# An antibody Fv against L antigen family member 3

Our target is L antigen family member 3 from Pleuronectoidei: MAASGAESRPVRGKTNPETGKLEFFLDVPFPTPQEAEVALRSLSPDREPRKGGISKQLTMSGSTLSVRWIADEARILRVSVNSFLDHLSLVVETMETFGPPVPQ

We start from this antibody Fv: VH: EVQLVQSGAEVKKPGSSVKVSCKASGGTFSSYGISWVRQAPGQGLEWMGVILPLIDLINYAQKFQGRVTITADESTSTAYMELSSLRSEDTAVYYCARKDSGSSFLWTVGYWGQGTLVTVSS VL: NFMLTQPHSVSESPGKTVTISCTRSSGSIKGYLAQWYQQRPGSAPTTVIYDNSNRPSGVPDRFSGSIDSSSNSASLTISGLKTEDEADYYCQSGDFSTKSAVFGGGTKLTVL

Computed backbone of the complex, before any changes:
């Protein structure tokens, strides 16, 4: 890792100045709404995070899982995004191998 | 609206390094992944790595691990790719490419730079 | 880790339809998503399909992408072929946990 993400600079373009909050979005399409819903349940946090300075909101629209992060620092955001991608990989592989879990 | 303008062609000797720049204009620089892709003469596209400047998330293809360094300067909206220990096999056109705002993932790209020819010869 | 396999070349007549395949050797092409790029000689590539089936703005609707889960493959279909469609076409996919991507070997489309 070459440089710390904690010192991110303001971006150029049509962005408004950030009040120190970083925002990141991913949209993950699934073949069916049922698969997206299973992914939503599997990837949603079970417990409230212990540390402040980050929130992750998972929602779905049709067959698309949308993820929004808001974080105080780039390092915390990077850790959360990496963790999500690791879990997403596991969910995708589990659904391909065994099919979607039975909804509760 | 998003344009990626790369630095000019370079001729390098084996064993040296090259650093290619990619300046983005239009849109938000730091919030999208910037990938580097190369293409040797007559060959296909080869993914080298990605940077997401907002969070300094960086990853390289295993083939280039240890030889490639990807960085970004948010104040100038410029990404850089440096390839060291050059060999004749590294002769290629090097592209930067940026994630389309509508794309779901770090390695998906919507906008491509014009390419930078790097020739490695003695 | 994984490979994407495309036919080396395909050809078809103007006005007809062509399909270019892209088979992923391991991991789900459906879940890891597939992209398609067009490259004319001497030019930078351009994106024609992303996230399996979406078209960027400006790409004609005669370009479409699809997934076949049973063969773990993606397909690019170009209907109403025009001579301007003659190009190399590359598929791409990735892996979320390794944050890496791979291109297929490319397919040369000839419009005769």
């Amino acid at each position: 890792m070459a440089a710390s993400g904690a010192e991110s600079r303001p971006v150029r373009g049509k962005t408004n100045p950030e009040t120190g909050k970083l925002e990141f979005f991913l949209d993950v399409p699934f073949p069916t709404p049922q698969e997206a819903e299973v992914a939503l349940r599997s990837l949603s946090p079970d417990r409230e995070p212990r540390k402040g300075g980050i929130s992750k909101q998972l929602t779905m629209s049709g067959s698309t899982l949308s993820v929004r992060w808001i974080a105080d620092e780039a390092r915390i955001l990077r850790v959360s995004v990496n963790s999500f991608l690791d879990h997403l990989s596991l969910v995708v592989e589990t659904m391909e191998t065994f099919g979607p879990p039975v909804p509760q | 609206e998003v344009q990626l303008v790369q630095s000019g062609a370079e001729v390098k000797k084996p064993g040296s390094s090259v650093k290619v720049s990619c300046k983005a204009s239009g849109g938000t620089f730091s919030s999208y992944g910037i990938s580097w892709v190369r293409q040797a003469p007559g060959q296909g596209l080869e993914w080298m790595g990605v940077i997401l400047p907002l969070i300094d998330l960086i990853n390289y293809a295993q083939k280039f691990q240890g030889r490639v360094t990807i960085t970004a300067d948010e104040s100038t909206s410029t990404a850089y790719m440096e390839l060291s220990s050059l060999r004749s096999e590294d002769t290629a056109v090097y592209y930067c490419a940026r994630k389309d705002s509508g794309s779901s993932f770090l390695w998906t790209v919507g906008y491509w730079g014009q390419g930078t020819l790097v020739t490695v010869s003695s | 880790n994984f490979m994407l396999t495309q036919p080396h070349s395909v050809s078809e007549s103007p006005g007809k339809t062509v399909t270019i395949s892209c088979t992923r050797s391991s991991g789900s092409i459906k879940g890891y998503l597939a992209q398609w790029y067009q490259q004319r000689p001497g030019s930078a590539p351009t994106t024609v399909i992303y996230d399996n089936s979406n078209r960027p703005s400006g790409v004609p609707d005669r370009f479409s992408g699809s997934i076949d889960s049973s063969s773990n493959s993606a397909s690019l279909t170009i209907s109403g072929l025009k001579t301007e469609d003659e190009a190399d076409y590359y598929c791409q996919s990735g892996d979320f946990s390794t944050k890496s991507a791979v291109f297929g070997g490319g397919t040369k489309l000839t419009v005769l």

The site spans the target's strands and helices. Heavy CDR2 lies against target Phe24 and the helix from Ala74 to Val81. Light CDR3 continues from Asn82 to Ser89, and light CDR1 reaches Pro31 and Glu96. Numbering is sequential along each chain, and antibody residues are always marked heavy or light.

Every complex here is a model, so the binding outcomes are predictions too, not measurements. Each round is compared with the best design so far, the reference.

## Light CDR1, light CDR3 and heavy CDR1

Round 1 combines light K30W and L33I in CDR1 with light F96W in CDR3, and ranks about level with the start. Light Trp30 trades a salt bridge to target Glu96 for broader packing, light Ile33 stays on Pro29, and light Trp96 reaches Val28 instead of Ser89. The antibody shifts, loosening heavy CDR2 from target Arg78. Gains and losses may cancel, and we keep none of the changes.

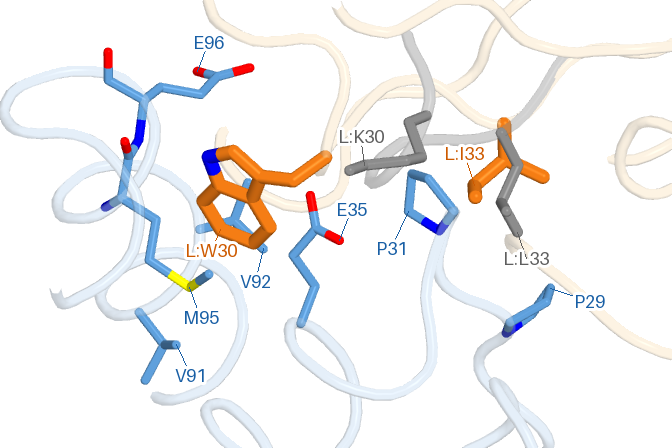
Light K30W and L33I near target Pro29, Pro31 and Glu96, with the old binder laid onto the new pose, old side chains gray, new ones orange and target residues blue. Only one of the repeated predictions is pictured each time, with dashes for its possible hydrogen bonds; the text counts only contacts that most of the models share.

In round 2, heavy F29W in CDR1 makes no appreciable difference to the ranking. Neither ring keeps a steady contact with the target, so the added bulk seems to have nothing to offer. The reference stands.

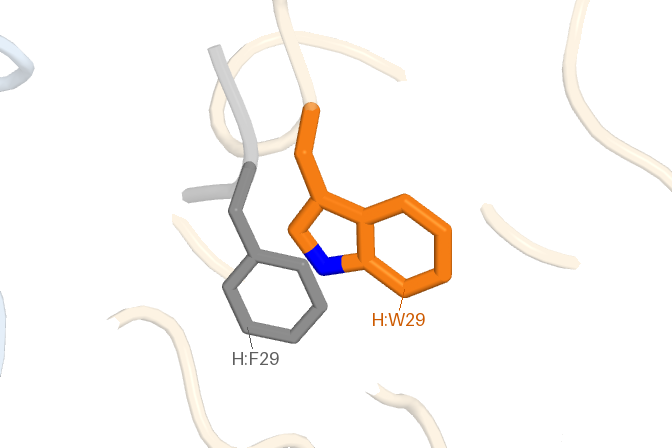
Heavy F29W, with no target residue near enough to draw.

Round 3, light F96S, is computed to be highly unfavorable. The phenylalanine rests on target Leu85, Leu88 and Ser89, and with serine the model cannot place the antibody reliably. A small polar side chain probably leaves those leucines uncovered.

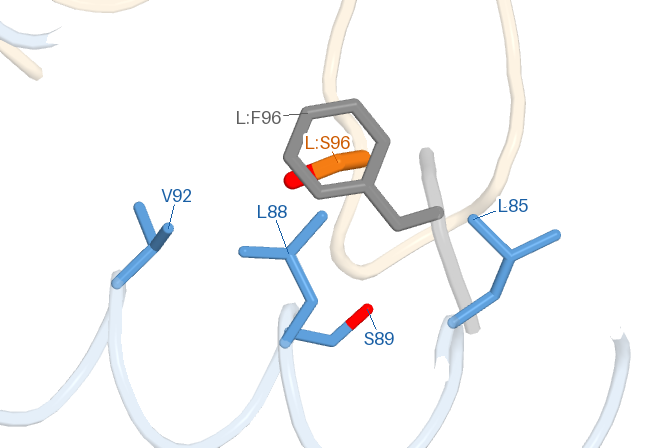
Light F96S beside target Leu85, Leu88, Ser89 and Val92.

Round 4 brings light K99L, also in CDR3, and ranks far worse. The lysine lies along target Asn82 and Leu85 and forms a salt bridge with Asp86. Leucine supplies hydrocarbon without the charge, which may be why no dependable complex emerges.

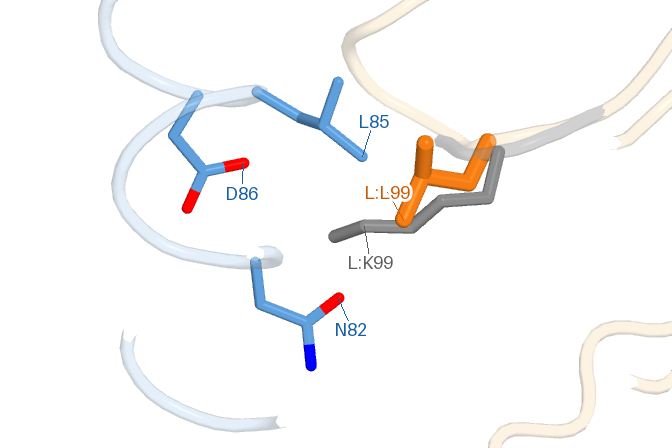
Light K99L laid onto the earlier design's pose, by target Asn82, Leu85 and Asp86.

With heavy S30V in CDR1, round 5 leaves predicted affinity essentially unchanged. The serine has no steady partner, whereas valine meets target Gly13, and a shift brings light Phe96 onto Val92. Extra contact does not always pay, and the start remains our reference.

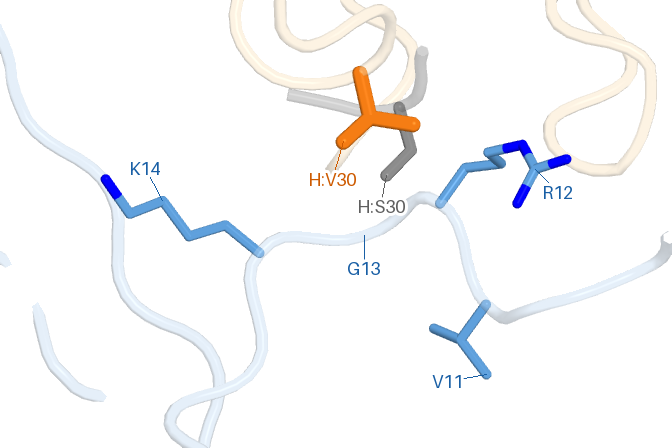
Heavy S30V alongside target Val11 through Lys14.

## The light chain and the target's acidic residues

Round 6, light K30R, ranks better and becomes the reference. Like lysine, arginine touches target Pro31 and pairs with Glu96, but it also forms a salt bridge with Glu35. Its broad charged group plausibly suits a spot between two acids. The antibody also resettles, bringing heavy Leu54 onto target Phe24 and heavy Ser104 onto Pro29, so the benefit may not be purely local.

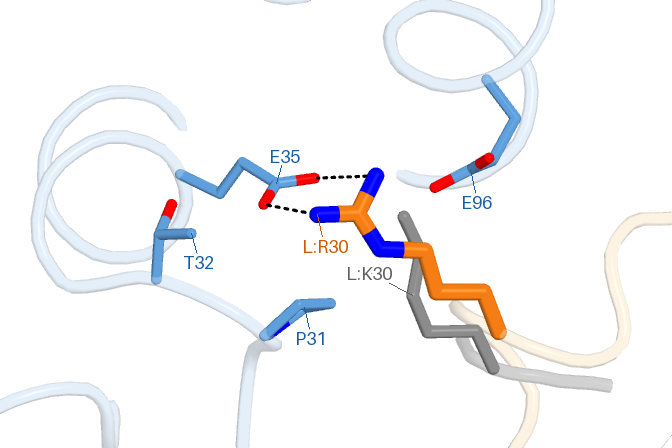
Light K30R among target Pro31, Glu35 and Glu96.

Next door, light G31I in round 7 is computed to be roughly neutral. Glycine only grazes target Val92 and Glu96, while isoleucine settles against Pro31 and Val92. Heavy CDR2, however, gives up packing on target Phe24 and Val81, perhaps offsetting the gain. The reference is unchanged.

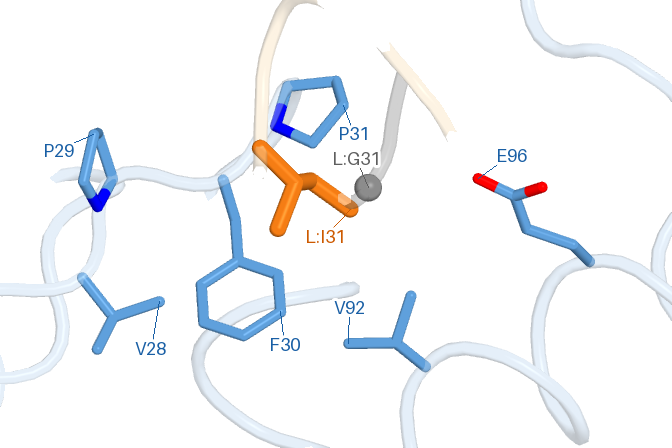
Light G31I near target Pro31, Val92 and Glu96.

Round 8 joins heavy D56G in CDR2 with light Y32F in CDR1 and light K99N, and the design is far less likely to bind, by the model. In the reference, heavy Asp56 brushes target Arg78, light Tyr32 hydrogen-bonds to Ser89 and Glu93, and light Lys99 pairs with Asp86. The variant has no trustworthy placement. Lost polar contacts are a likely cause, but we cannot divide the blame.

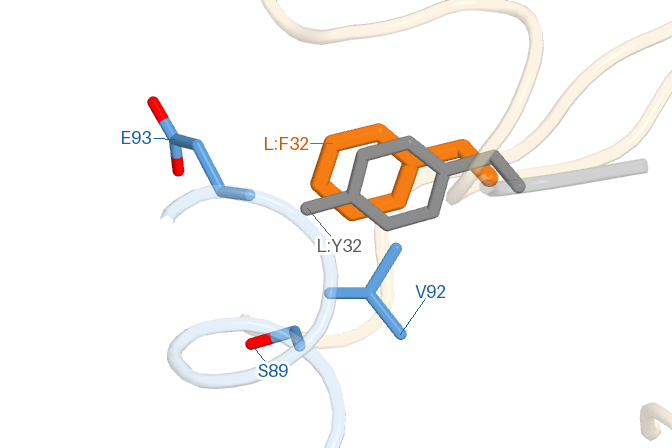
Light Y32F facing target Ser89, Val92 and Glu93.

Round 9 takes light K99N alone, and it ranks worse. Asparagine hydrogen-bonds to target Asn82 but loses the Leu85 packing and the Asp86 salt bridge, for which a short neutral amide seems a poor substitute. The drop is milder than in round 8, suggesting that one or both of the other changes there added harm.

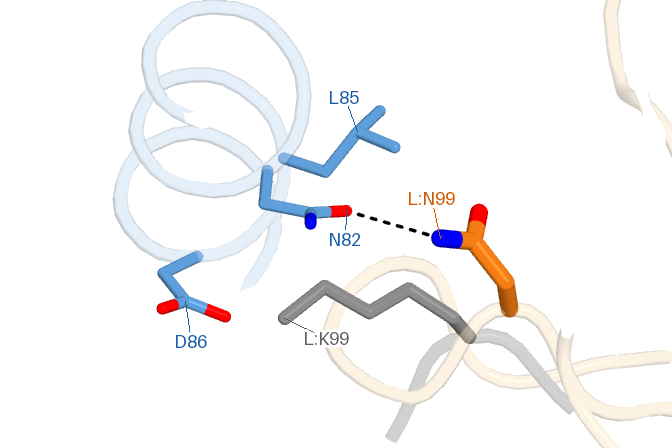
Light K99N with target Asn82, Leu85 and Asp86.

Light R30E, in round 10, is expected to reduce affinity sharply. The arginine bridges target Glu35 and Glu96, whereas glutamate yields no convincing complex. Repulsion from those two acids is the natural inference, and the arginine stays.

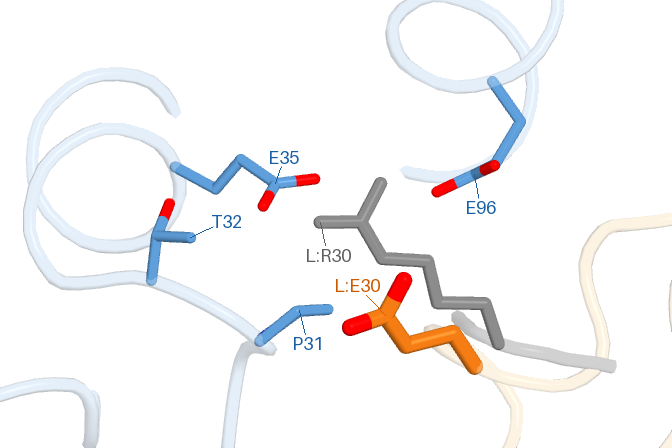
Light R30E laid onto the earlier design's pose, near target Pro31, Glu35 and Glu96.

## The strand around Gly13 and the helical face

Round 11, heavy L52W in CDR2, is computed to be favorable and is carried forward. Leucine touches target Phe24, and the larger tryptophan spans both Phe24 and Val11. As the antibody adjusts, heavy Ser31 hydrogen-bonds to the backbone of target Gly13, and heavy Ile55 replaces heavy Leu54 on Phe24. The broad ring may help seat the heavy chain along this strand.

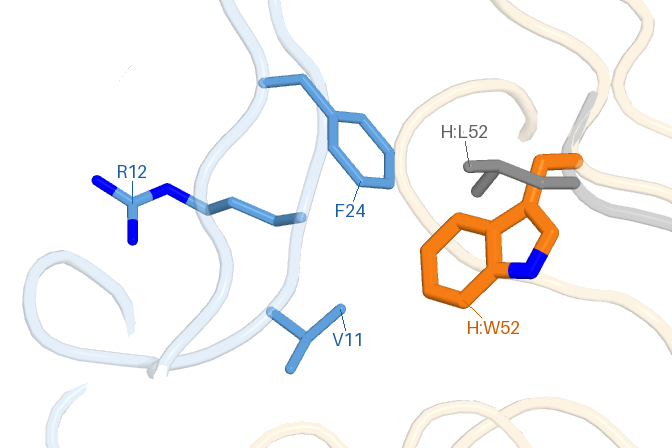
Heavy L52W against target Val11, Arg12 and Phe24.

In round 12, light K99F ranks far below this new reference. The ring keeps contact with target Leu85 but loses Asn82 and the Asp86 salt bridge. The antibody moves, and heavy-chain backbone hydrogen bonds to target Gly13 and Arg78 disappear. Leucine, asparagine and phenylalanine all lack the positive charge, which points to it as the missing feature.

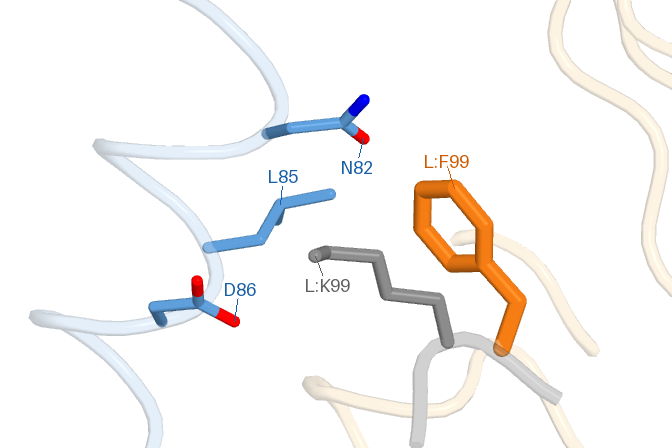
Light K99F beside target Asn82, Leu85 and Asp86.

Round 13 trims a side chain in each heavy CDR, with Y32G, L57A and K99A, and is expected to reduce affinity. Heavy Gly32 loses the tyrosine's contact with target Arg12. Heavy Ala57 still meets Arg78, while heavy Ala99 gives up Val11 and only skims Arg12. Thinner packing around target Val11 and Arg12 may explain the result, though no change is tested alone.

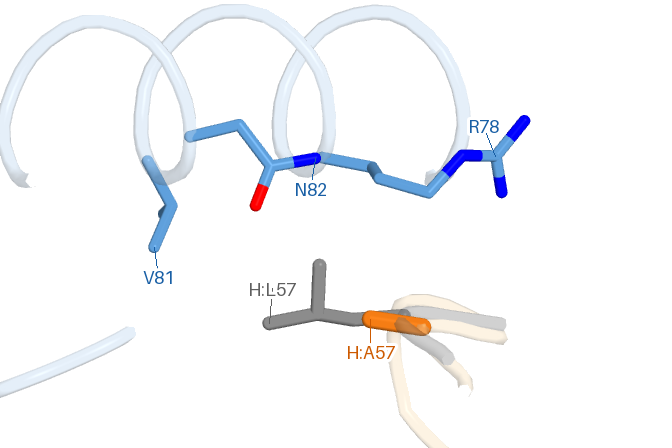
Heavy L57A near target Arg78, Val81 and Asn82.

Heavy S31L, light G27H and light S28R, all in CDR1 loops, make up round 14, which ranks much worse. Light Arg28 swaps a hydrogen bond to target Glu96 for salt bridges with Glu93 and Glu96, and light His27 loses glycine's faint touch on Glu93. Heavy Leu31 no longer hydrogen-bonds to Gly13, and heavy CDR2 sheds packing as the antibody shifts. The new salt bridges apparently cannot cover those losses.

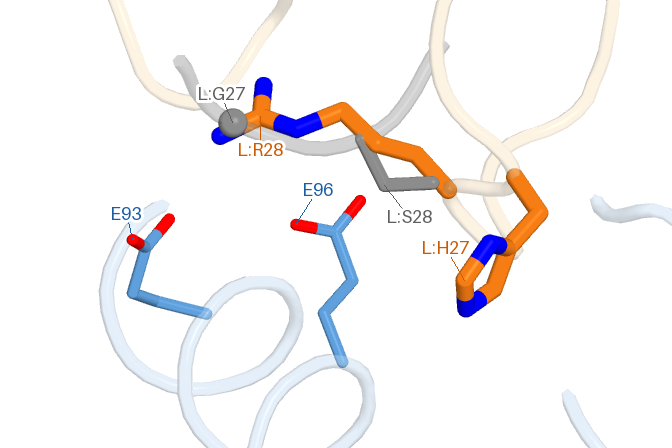
Light S28R and G27H with target Glu93 and Glu96.

## The CDR3 loops and their neighbors

Round 15, light F96M, makes binding less likely, by the model. Methionine holds target Leu88 and Ser89 and touches Val92, but leaves Leu85, while light Lys99 slips off Asn82. Taken with serine and tryptophan earlier, this suggests that an aromatic ring covers the patch better than a flexible chain.

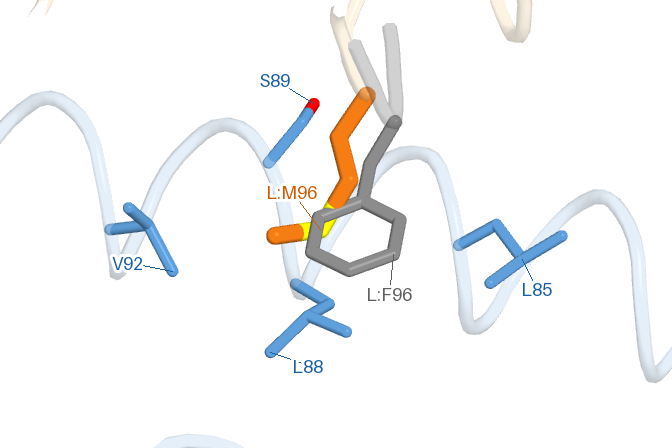
Light F96M by target Leu85, Leu88, Ser89 and Val92.

Round 16 combines heavy S104G and light S97P, both in CDR3, with light R30I, and is computed to be unfavorable. Heavy Gly104 exchanges packing on target Pro29 for a backbone hydrogen bond to Arg12. Light Pro97 rests on Ser89, which the serine hardly reached. Light Ile30 keeps Pro31 but forfeits the Glu35 salt bridge, one possible cost among several. The round 11 design remains the reference.

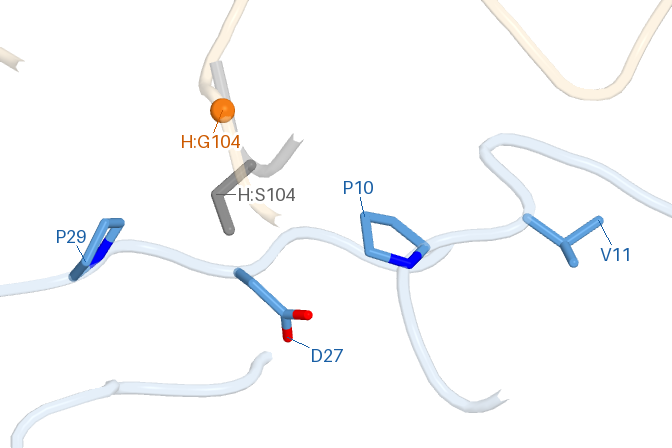
Heavy S104G near target Pro10, Val11, Asp27 and Pro29.

Round 17 brings together heavy I55F in CDR2, heavy S101E in CDR3 and light G31I, and is expected to enhance affinity. Heavy Phe55 retains isoleucine's contacts with target Phe24, Ala74, Leu77 and Arg78 and adds Val81, although heavy Leu57 leaves Arg78. Heavy Glu101, like the serine, scarcely meets the target. Light Ile31 again covers Pro31 and Val92, but was neutral alone on an earlier reference. Fuller packing by heavy Phe55 is thus a plausible but untested explanation, and we keep all three.

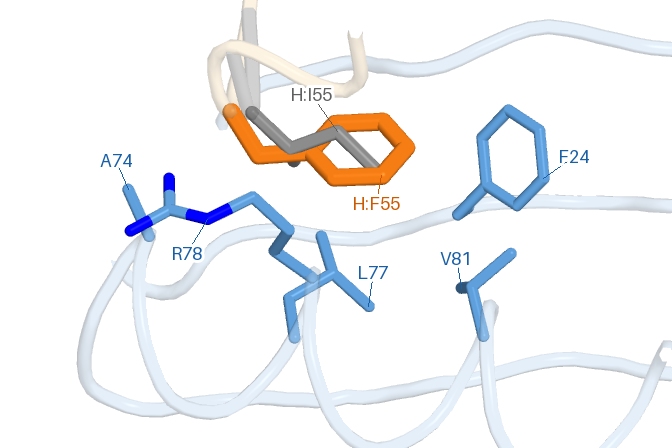
Heavy I55F among target Phe24, Ala74, Leu77, Arg78 and Val81.

## The whole interface

The best design carries heavy L52W, I55F and S101E with light K30R and G31I. It ranks far better than the start, and its interface is predicted with confidence.

Here is its sequence: VH: EVQLVQSGAEVKKPGSSVKVSCKASGGTFSSYGISWVRQAPGQGLEWMGVIWPLFDLINYAQKFQGRVTITADESTSTAYMELSSLRSEDTAVYYCARKDEGSSFLWTVGYWGQGTLVTVSS VL: NFMLTQPHSVSESPGKTVTISCTRSSGSIRIYLAQWYQQRPGSAPTTVIYDNSNRPSGVPDRFSGSIDSSSNSASLTISGLKTEDEADYYCQSGDFSTKSAVFGGGTKLTVL

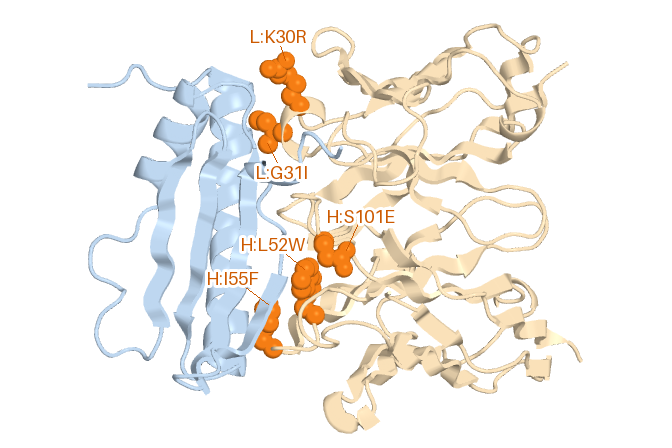
The final complex, with the target pale blue, the binder pale orange and side chains that differ from the start as orange spheres.

So what does this target want? On the heavy side, the predictions favor large aromatics in CDR2: heavy Trp52 over target Val11, Arg12 and Phe24, and probably heavy Phe55 between Phe24 and the helix. They also appear to favor preserving the hydrogen bonds from heavy Ser31 to target Gly13.

On the light side, they favor an aromatic at light position 96, against target Leu88 and Ser89, and light Lys99 paired with Asp86. Arginine does best at light position 30, near the target's acids, although in the final model it only packs against Pro31, so its salt bridges are less certain.

The predictions argue against an acid at light position 30, a small polar residue at light position 96 and an uncharged one at light position 99. They also caution against gaining a local contact at the expense of the heavy chain's fit along the target's strands.